# Mutations in a minibinder against a UbiC transcription regulator-associated protein

The target is a UbiC transcription regulator-associated protein from Bacilli, possibly a single domain of it.

Target sequence: MLNSSFWDKEDSKFRLNNYNGLSQDFKNDDRKLTSQIIQFAVEFPEAEIAERLQVEVTAPVYKIIRLRLLDEKPYVLEHTYMPCDLVPGLDESILLQSIYAYLWDELNLKFAGSYRHITAEKPDEYDQNYLACQETDPILQVEQVVYLETGRPIEYSRSRNRFDTRGYSLLDVKNI

Starting binder sequence: MLTEAEAAERAAELAETLLNSGSLDPDELAFEPIGDDDEWSGEIDILDDDDNPTDEYVVIAAYRDGDLYDVESATIRRR

A model of the two together, with the target as the first chain:
Amino acid sequence: MLNSSFWDKEDSKFRLNNYNGLSQDFKNDDRKLTSQIIQFAVEFPEAEIAERLQVEVTAPVYKIIRLRLLDEKPYVLEHTYMPCDLVPGLDESILLQSIYAYLWDELNLKFAGSYRHITAEKPDEYDQNYLACQETDPILQVEQVVYLETGRPIEYSRSRNRFDTRGYSLLDVKNI
Amino acid sequence: MLTEAEAAERAAELAETLLNSGSLDPDELAFEPIGDDDEWSGEIDILDDDDNPTDEYVVIAAYRDGDLYDVESATIRRR
Repeated sequence: MLNSSFWDKEDSKFRLNNYNGLSQDFKNDDRKLTSQIIQFAVEFPEAEIAERLQVEVTAPVYKIIRLRLLDEKPYVLEHTYMPCDLVPGLDESILLQSIYAYLWDELNLKFAGSYRHITAEKPDEYDQNYLACQETDPILQVEQVVYLETGRPIEYSRSRNRFDTRGYSLLDVKNI
Repeated sequence: MLTEAEAAERAAELAETLLNSGSLDPDELAFEPIGDDDEWSGEIDILDDDDNPTDEYVVIAAYRDGDLYDVESATIRRR
């Protein structure tokens, strides 16, 4: 059994099973999370996105880029794709509040888990511009696919994290 | 790939995914180049129940080759 979560440098706590959405993680935090929508579009997906979401290239997907800010400072840059047929009614109000609260409370969706692939990367111009990082700073990228309990992927995302705000932790429990 | 009229209909169908309310008239869509030879876009007003433009509209991005279009994306913008 694997448990994993982002580690917040300022909080210094490990948080397991971190696919609850960032808004939920900070619900009771005294730091204020806000969002800036950089892009919200529907598109016919490129082949790689279609493969990750297990949809046909003719099936529309949302393309969402959000900058998340904590106490008005850049925190994470999220690139998110979701199949439109699984997330009816998505709009900017939901993007500014919480996508995952919408999925749970309005759409009553149930989740099975996620897949994550973690890499260290150099910042691109998007990262330098929106995350206010230097060209020489490392970026922690987490690619993620989130699955419904039906087995369908509902999210493919890439989070771009500054080296000095977040890390990633894994607890590997030897018991099976 | 599609003729301009077919692409306008497809673009309106794609954009309707983003609408909470209102309607689109694909006949309003006229593609114009936005930079490189192959990158084109068009705009469609979002209309209210009386067919008046609202404060929102849709921007359609498309790829063009010859006289044919491939619709790529739709985005809502506010005036």

All structures and binding changes described here are computed predictions, not measurements.

## L14K

Relative to the running best, here the starting design, L14K is predicted to bind far worse. Leu14, in the binder's first helix, rests against target Val42, Glu43, Phe44 and Pro60. With lysine, the model cannot place the binder reliably, probably because a charged side chain suits this largely nonpolar patch poorly.

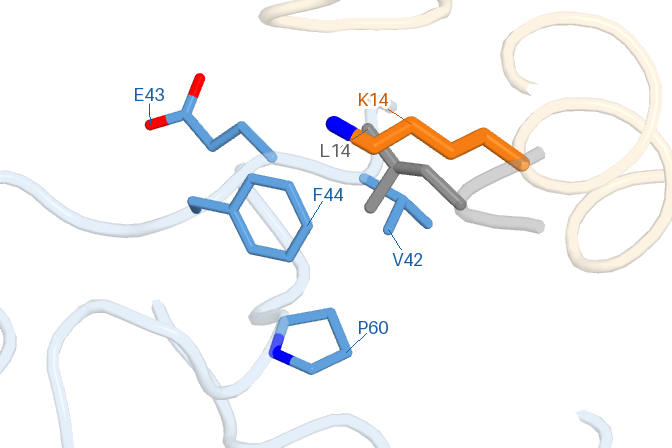
L14K near target Val42, Glu43, Phe44 and Pro60, with the old side chain gray, the new one orange and target residues blue. Each close-up shows one of several predicted models, with close polar atoms joined by dashes; the text follows the consensus of the predictions, so the two can differ.

## L14V and T75F

In this model, L14V with T75F appears to leave the binder much worse at binding the target. No dependable complex emerges. Valine shortens the side chain at binder position 14, while phenylalanine adds bulk in the third strand, where Thr75 only grazes target Phe40 and Ala41. Either could be responsible.

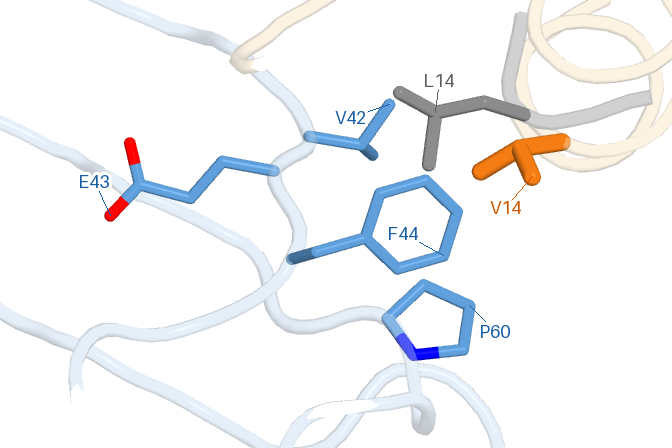
L14V near target Val42, Glu43, Phe44 and Pro60, with the variant overlaid on the earlier design's pose.

## L14F

For the L14F variant, predicted affinity relative to the running best falls sharply. The binder's placement becomes uncertain even though phenylalanine is hydrophobic. The patch around target Val42 and Phe44 therefore seems to require leucine's size and shape as well as its nonpolar character.

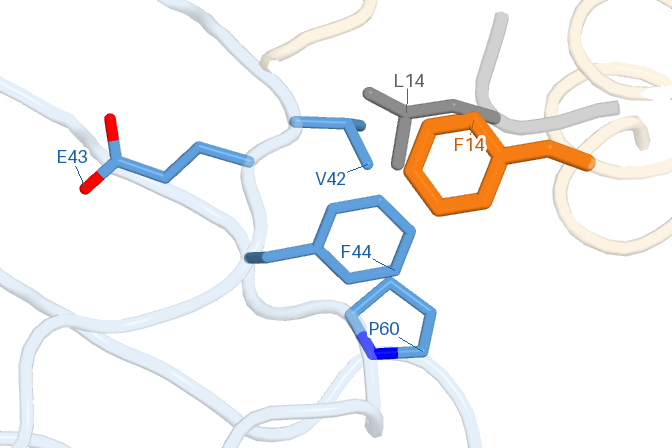
L14F near target Val42, Glu43, Phe44 and Pro60.

## N52Q and A74L

For the N52Q and A74L variant, computed affinity declines steeply. Binder Asn52 lies in a loop without stable target contact, whereas Ala74, in the third strand, forms a backbone hydrogen bond with target Val42. The variant has no reliable docking position. Crowding by leucine is plausible, but the pair does not isolate it.

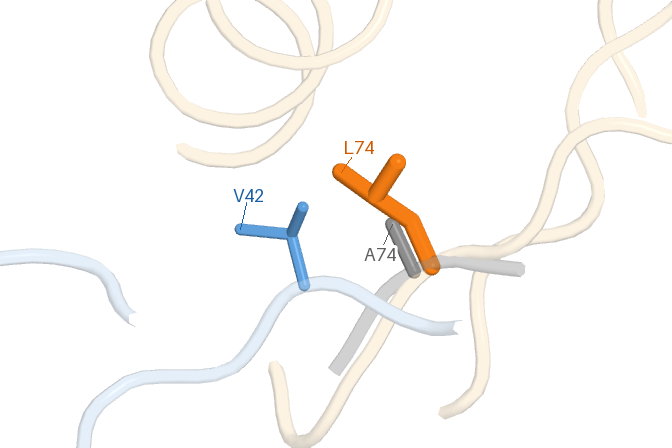
A74L near target Val42.

## T17Y

T17Y produces tighter predicted binding. Thr17, in the binder's first helix, touches target Val42, Tyr62 and Cys84. Tyrosine keeps these neighbors, reaches Pro60 and adds a hydrogen bond to Tyr62 that involves the backbone. A ring that covers more nonpolar surface while offering a polar group may explain the gain.

Elsewhere, binder Leu18 picks up target Ala41, binder Asn20 settles against target Asp91, and binder Glu56 approaches the like-charged target Glu92. Binder Leu14 loses target Glu43 and Pro60. T17Y is carried forward.

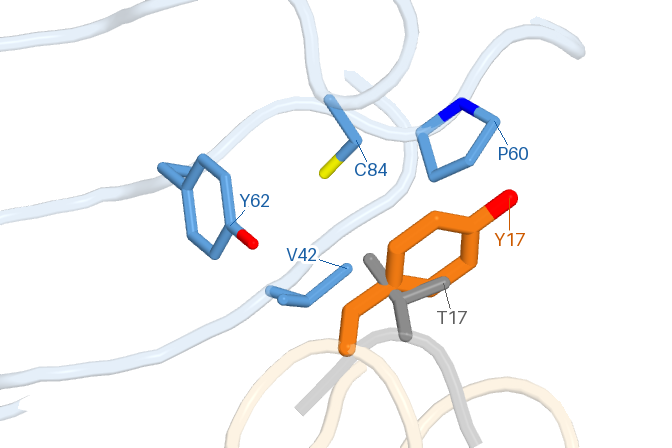
T17Y near target Val42, Pro60, Tyr62 and Cys84.

## L18N

With L18N, the modelled complex weakens greatly. Leu18, in the binder's first helix, covers target Phe40, Ala41 and Val42, but asparagine reaches only Val42. Binder Tyr17 also stops resting against target Tyr62, and binder Ile76 loses its backbone hydrogen bond to target Phe40. The polar amide appears to be a poor substitute on this hydrophobic surface.

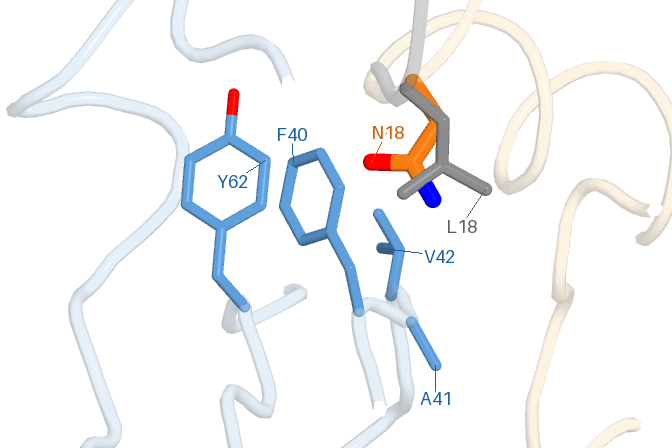
L18N near target Phe40, Ala41, Val42 and Tyr62.

## L14F and L18F

Relative to the running best, L14F with L18F is expected to bind far worse. The binder's two leucines together span target Phe40, Ala41, Val42 and Phe44, and with rings in their place the model finds no convincing complex. L14F alone was already damaging, so this variant says little about L18F.

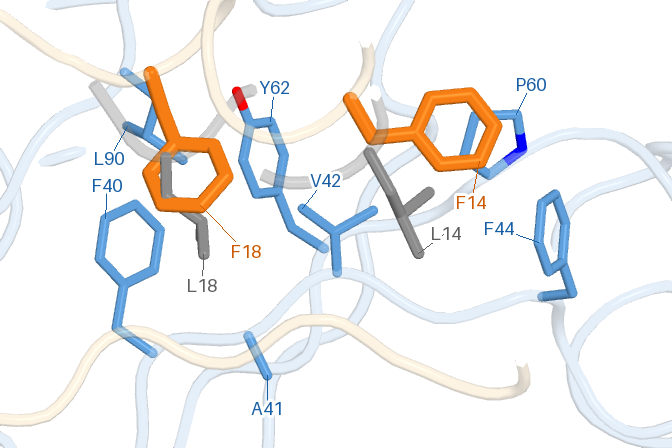
L14F and L18F near target Phe40, Ala41, Val42, Phe44, Pro60, Tyr62 and Leu90, with the variant overlaid on the earlier design's pose.

## R10K and S73T

In this model, R10K with S73T appears to leave the binder much poorer at binding the target. Binder Arg10, in the first helix, brushes target Phe44, and binder Ser73, in the third strand, lies against target Glu43. Both mutations are conservative, yet the docking becomes unreliable. The contacts do not explain why.

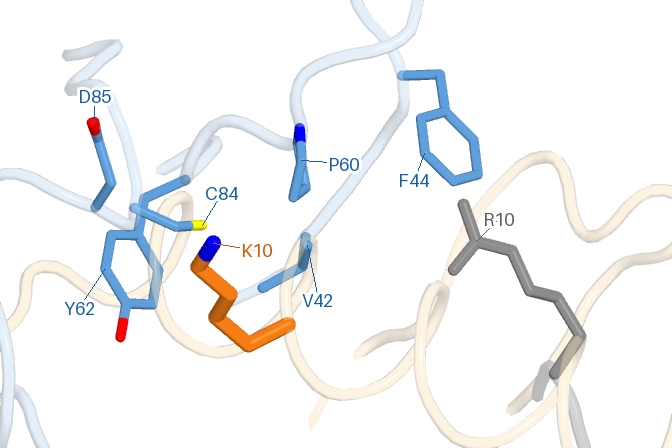
R10K with target Val42, Phe44, Pro60, Tyr62, Cys84 and Asp85, with the variant overlaid on the earlier design's pose.

## A74V

For the A74V variant, predicted affinity relative to the running best falls. Binder Val74 keeps the backbone hydrogen bond to target Val42, but binder Ile76 loses its own to target Phe40, and binder Thr75 bonds to that backbone instead. Binder Leu14 and Leu18 regain target Pro60 and Tyr62, respectively, and binder Glu56 moves away from target Glu92. The extra bulk may disturb the pairing between binder and target strands.

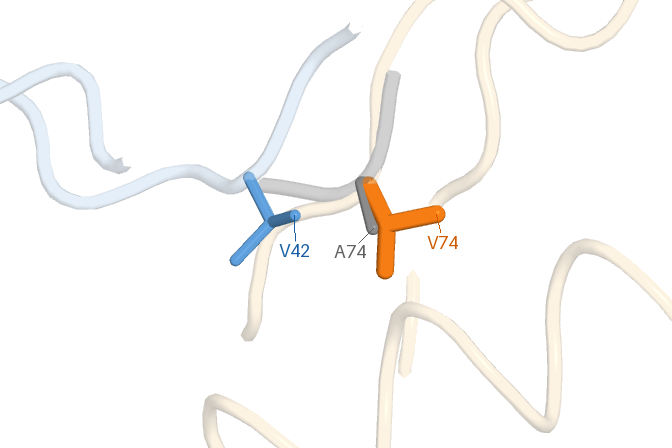
A74V near target Val42.

## A74F

For the A74F variant, computed affinity declines severely. Where binder Ala74 pairs with target Val42, phenylalanine leaves the model without a credible complex. A larger loss than with valine suggests little room for a side chain here.

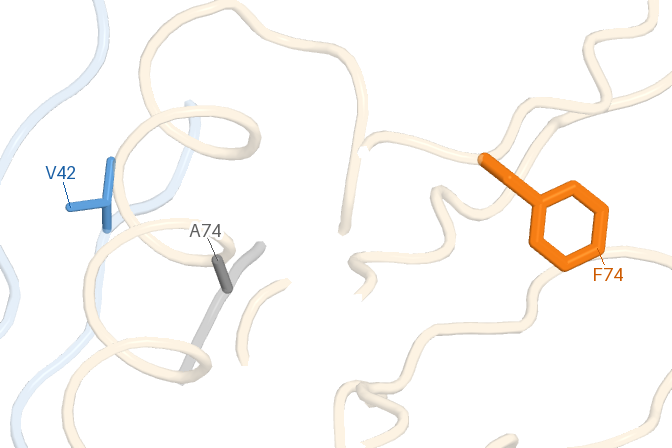
A74F near target Val42, with the variant overlaid on the earlier design's pose.

## E72Q

E72Q yields tighter predicted binding. Position 72, in the binder's third strand, makes the same backbone hydrogen bond to target Phe44 with either residue, so the contacts do not account for the gain. Removing a negative charge near an acidic stretch of the target, which includes Glu43, may help. E72Q is carried forward.

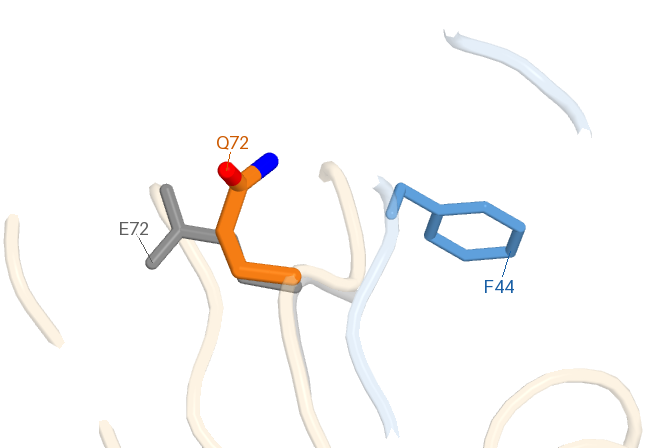
E72Q near target Phe44.

## A74L

Owing to A74L, the predicted complex weakens drastically. The binder, previously paired with target Val42 at this position, can no longer be placed with confidence. Leucine is thus harmful without N52Q, and its effect joins those of valine and phenylalanine in pointing to a tight space.

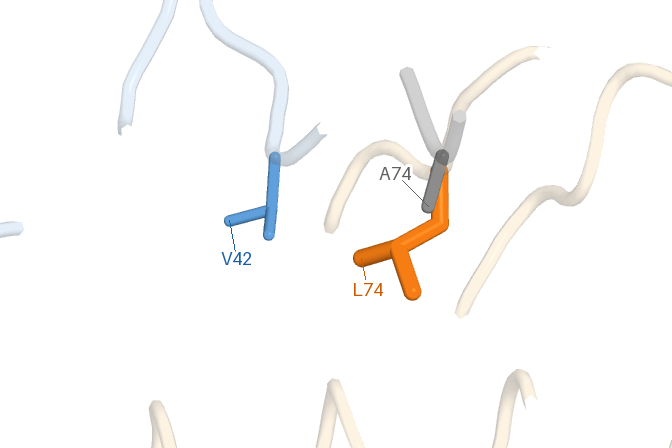
A74L near target Val42.

## R10H and L18F

Relative to the running best, R10H with L18F is predicted to bind much worse. Binder His10 skims target Phe44 as arginine did, and binder Phe18 keeps leucine's contacts with target Phe40, Ala41 and Val42. Farther away, binder Asn20 no longer rests against target Asp91, and binder Glu56 and Ile76 withdraw from target Glu92. The binder may have shifted, but neither mutation can be singled out.

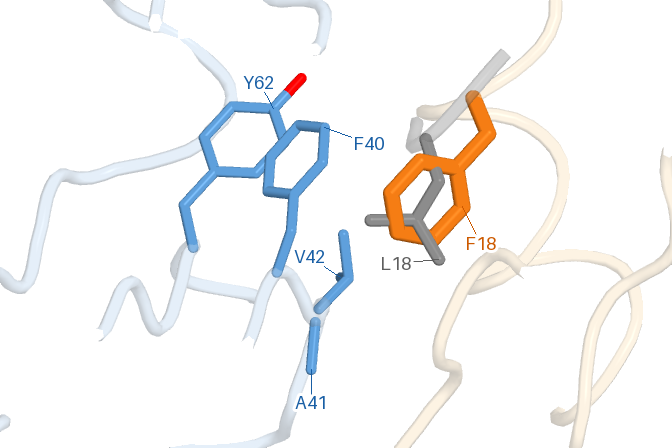
L18F near target Phe40, Ala41, Val42 and Tyr62.

## E56K

In this model, E56K appears to leave the binder no better or worse at binding the target. Lysine, in the binder's second strand, turns a like-charge encounter with target Glu92 into a salt bridge. That pairing may be too exposed to water to contribute much. The running best keeps Glu56.

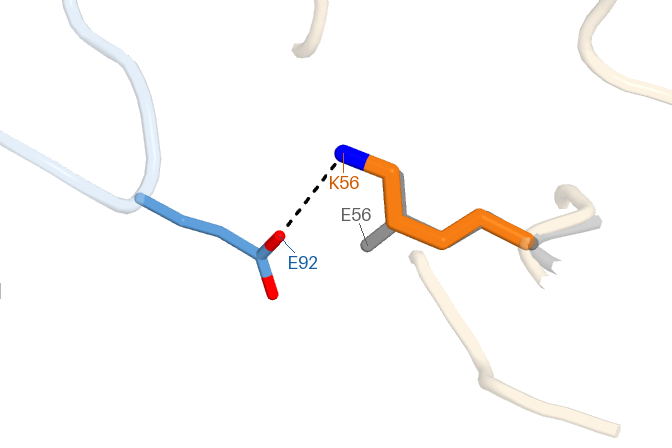
E56K near target Glu92.

## T75I

For the T75I variant, predicted affinity relative to the running best drops. Binder Thr75 lies against target Ala41, and isoleucine keeps that contact while also reaching target Gln39. The added contact does not explain the loss, although this site may prefer a smaller or more polar side chain.

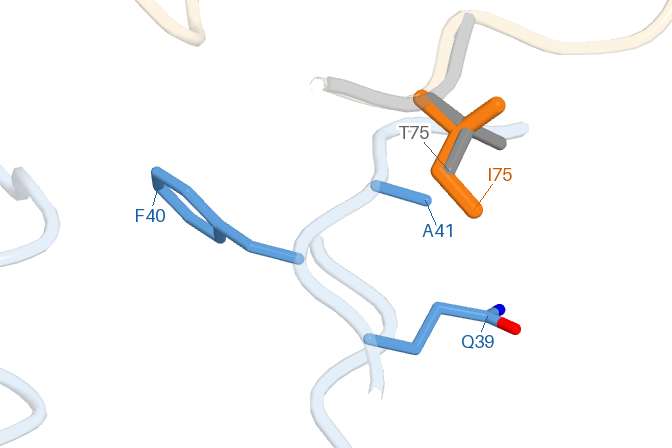
T75I near target Gln39, Phe40 and Ala41.

## N20P and I76L

For the N20P and I76L variant, computed affinity improves. In the loop after the binder's first helix, Pro20 stays against target Asp91 but gives up asparagine's hydrogen bond to it. Binder Leu76, like isoleucine, touches target Phe40 and Glu92 and bonds to the Phe40 backbone. Proline may stiffen the loop or leucine may fit better, but their effects cannot be separated. Both mutations are carried forward.

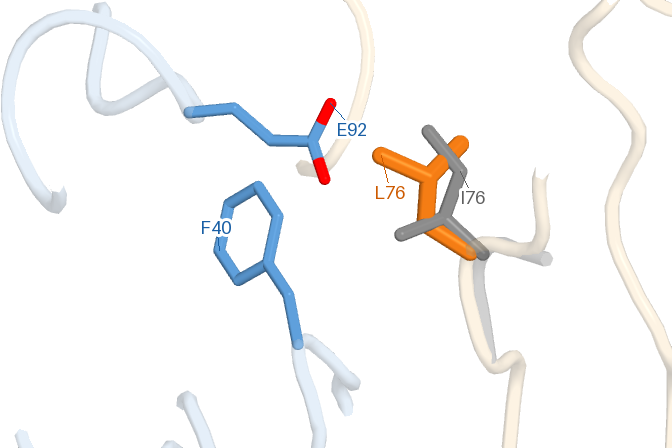
I76L near target Phe40 and Glu92.

## Y17M and V71N

Y17M with V71N gives much weaker predicted binding. Binder Met17 touches target Val42 and Cys84 but loses tyrosine's contacts with Pro60 and Tyr62, including the hydrogen bond. In the binder's third strand, Asn71 loses valine's faint contact with target Phe44. The result agrees with the earlier benefit of tyrosine, though V71N may contribute.

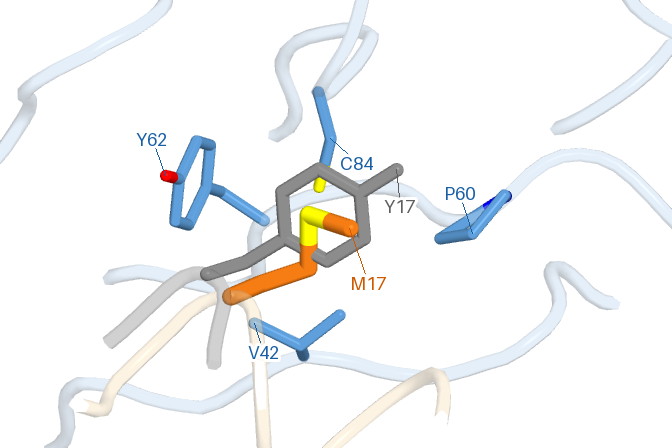
Y17M near target Val42, Pro60, Tyr62 and Cys84.

## R10K and L14N

With R10K and L14N, the modelled complex weakens greatly. Binder Lys10 preserves arginine's contact with target Phe44. Binder Asn14 also touches Phe44 but loses leucine's contacts with target Val42 and Pro60. This fits a need for leucine at position 14, although R10K, never tested alone, may share responsibility.

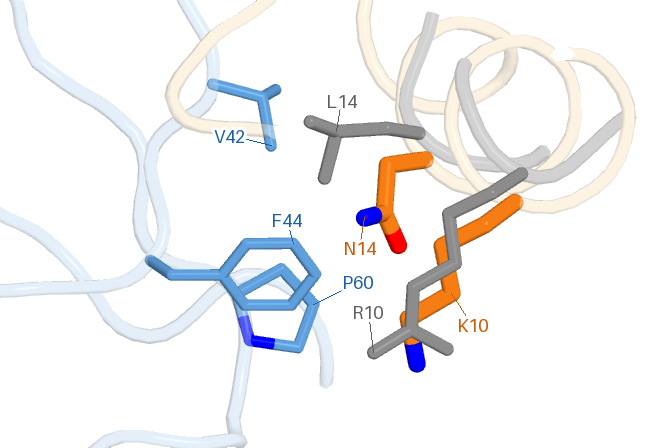
L14N and R10K near target Val42, Phe44 and Pro60.

## The final design

The best design overall carries T17Y, N20P, E72Q and I76L. It is predicted to bind far better than the starting design, and its interface is modelled with confidence.

Final binder sequence: MLTEAEAAERAAELAEYLLPSGSLDPDELAFEPIGDDDEWSGEIDILDDDDNPTDEYVVIAAYRDGDLYDVQSATLRRR

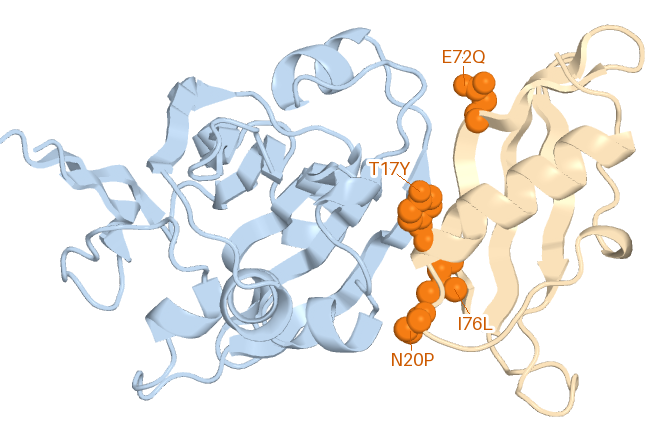
The final complex, with the target pale blue, the binder pale orange and side chains that differ from the start as orange spheres.

## What the target wants from a binder

The predictions favor a binder strand paired with the target's, through backbone hydrogen bonds from binder Gln72, Ala74 and Leu76 to target Phe44, Val42 and Phe40, respectively. Along that strand, they prefer glutamine to glutamate at 72, small alanine at 74 and threonine to isoleucine at 75.

They also favor a helix that covers the neighboring nonpolar surface. Binder Leu14 lies against target Val42, Phe44 and Pro60, and binder Leu18 against target Phe40, Ala41 and Val42. Binder Tyr17 supplies an aromatic ring beside target Pro60, Tyr62 and Cys84. Binder Pro20 and Leu76 are supported only as a pair, and every variant that replaces binder Arg10 fares poorly, though always alongside another mutation.

The predictions argue against charge or aromatic bulk at binder position 14, polar asparagine at 18 and side chains larger than alanine at 74. Added contacts alone do not ensure a predicted gain, as the salt bridge from binder Lys56 to target Glu92 shows.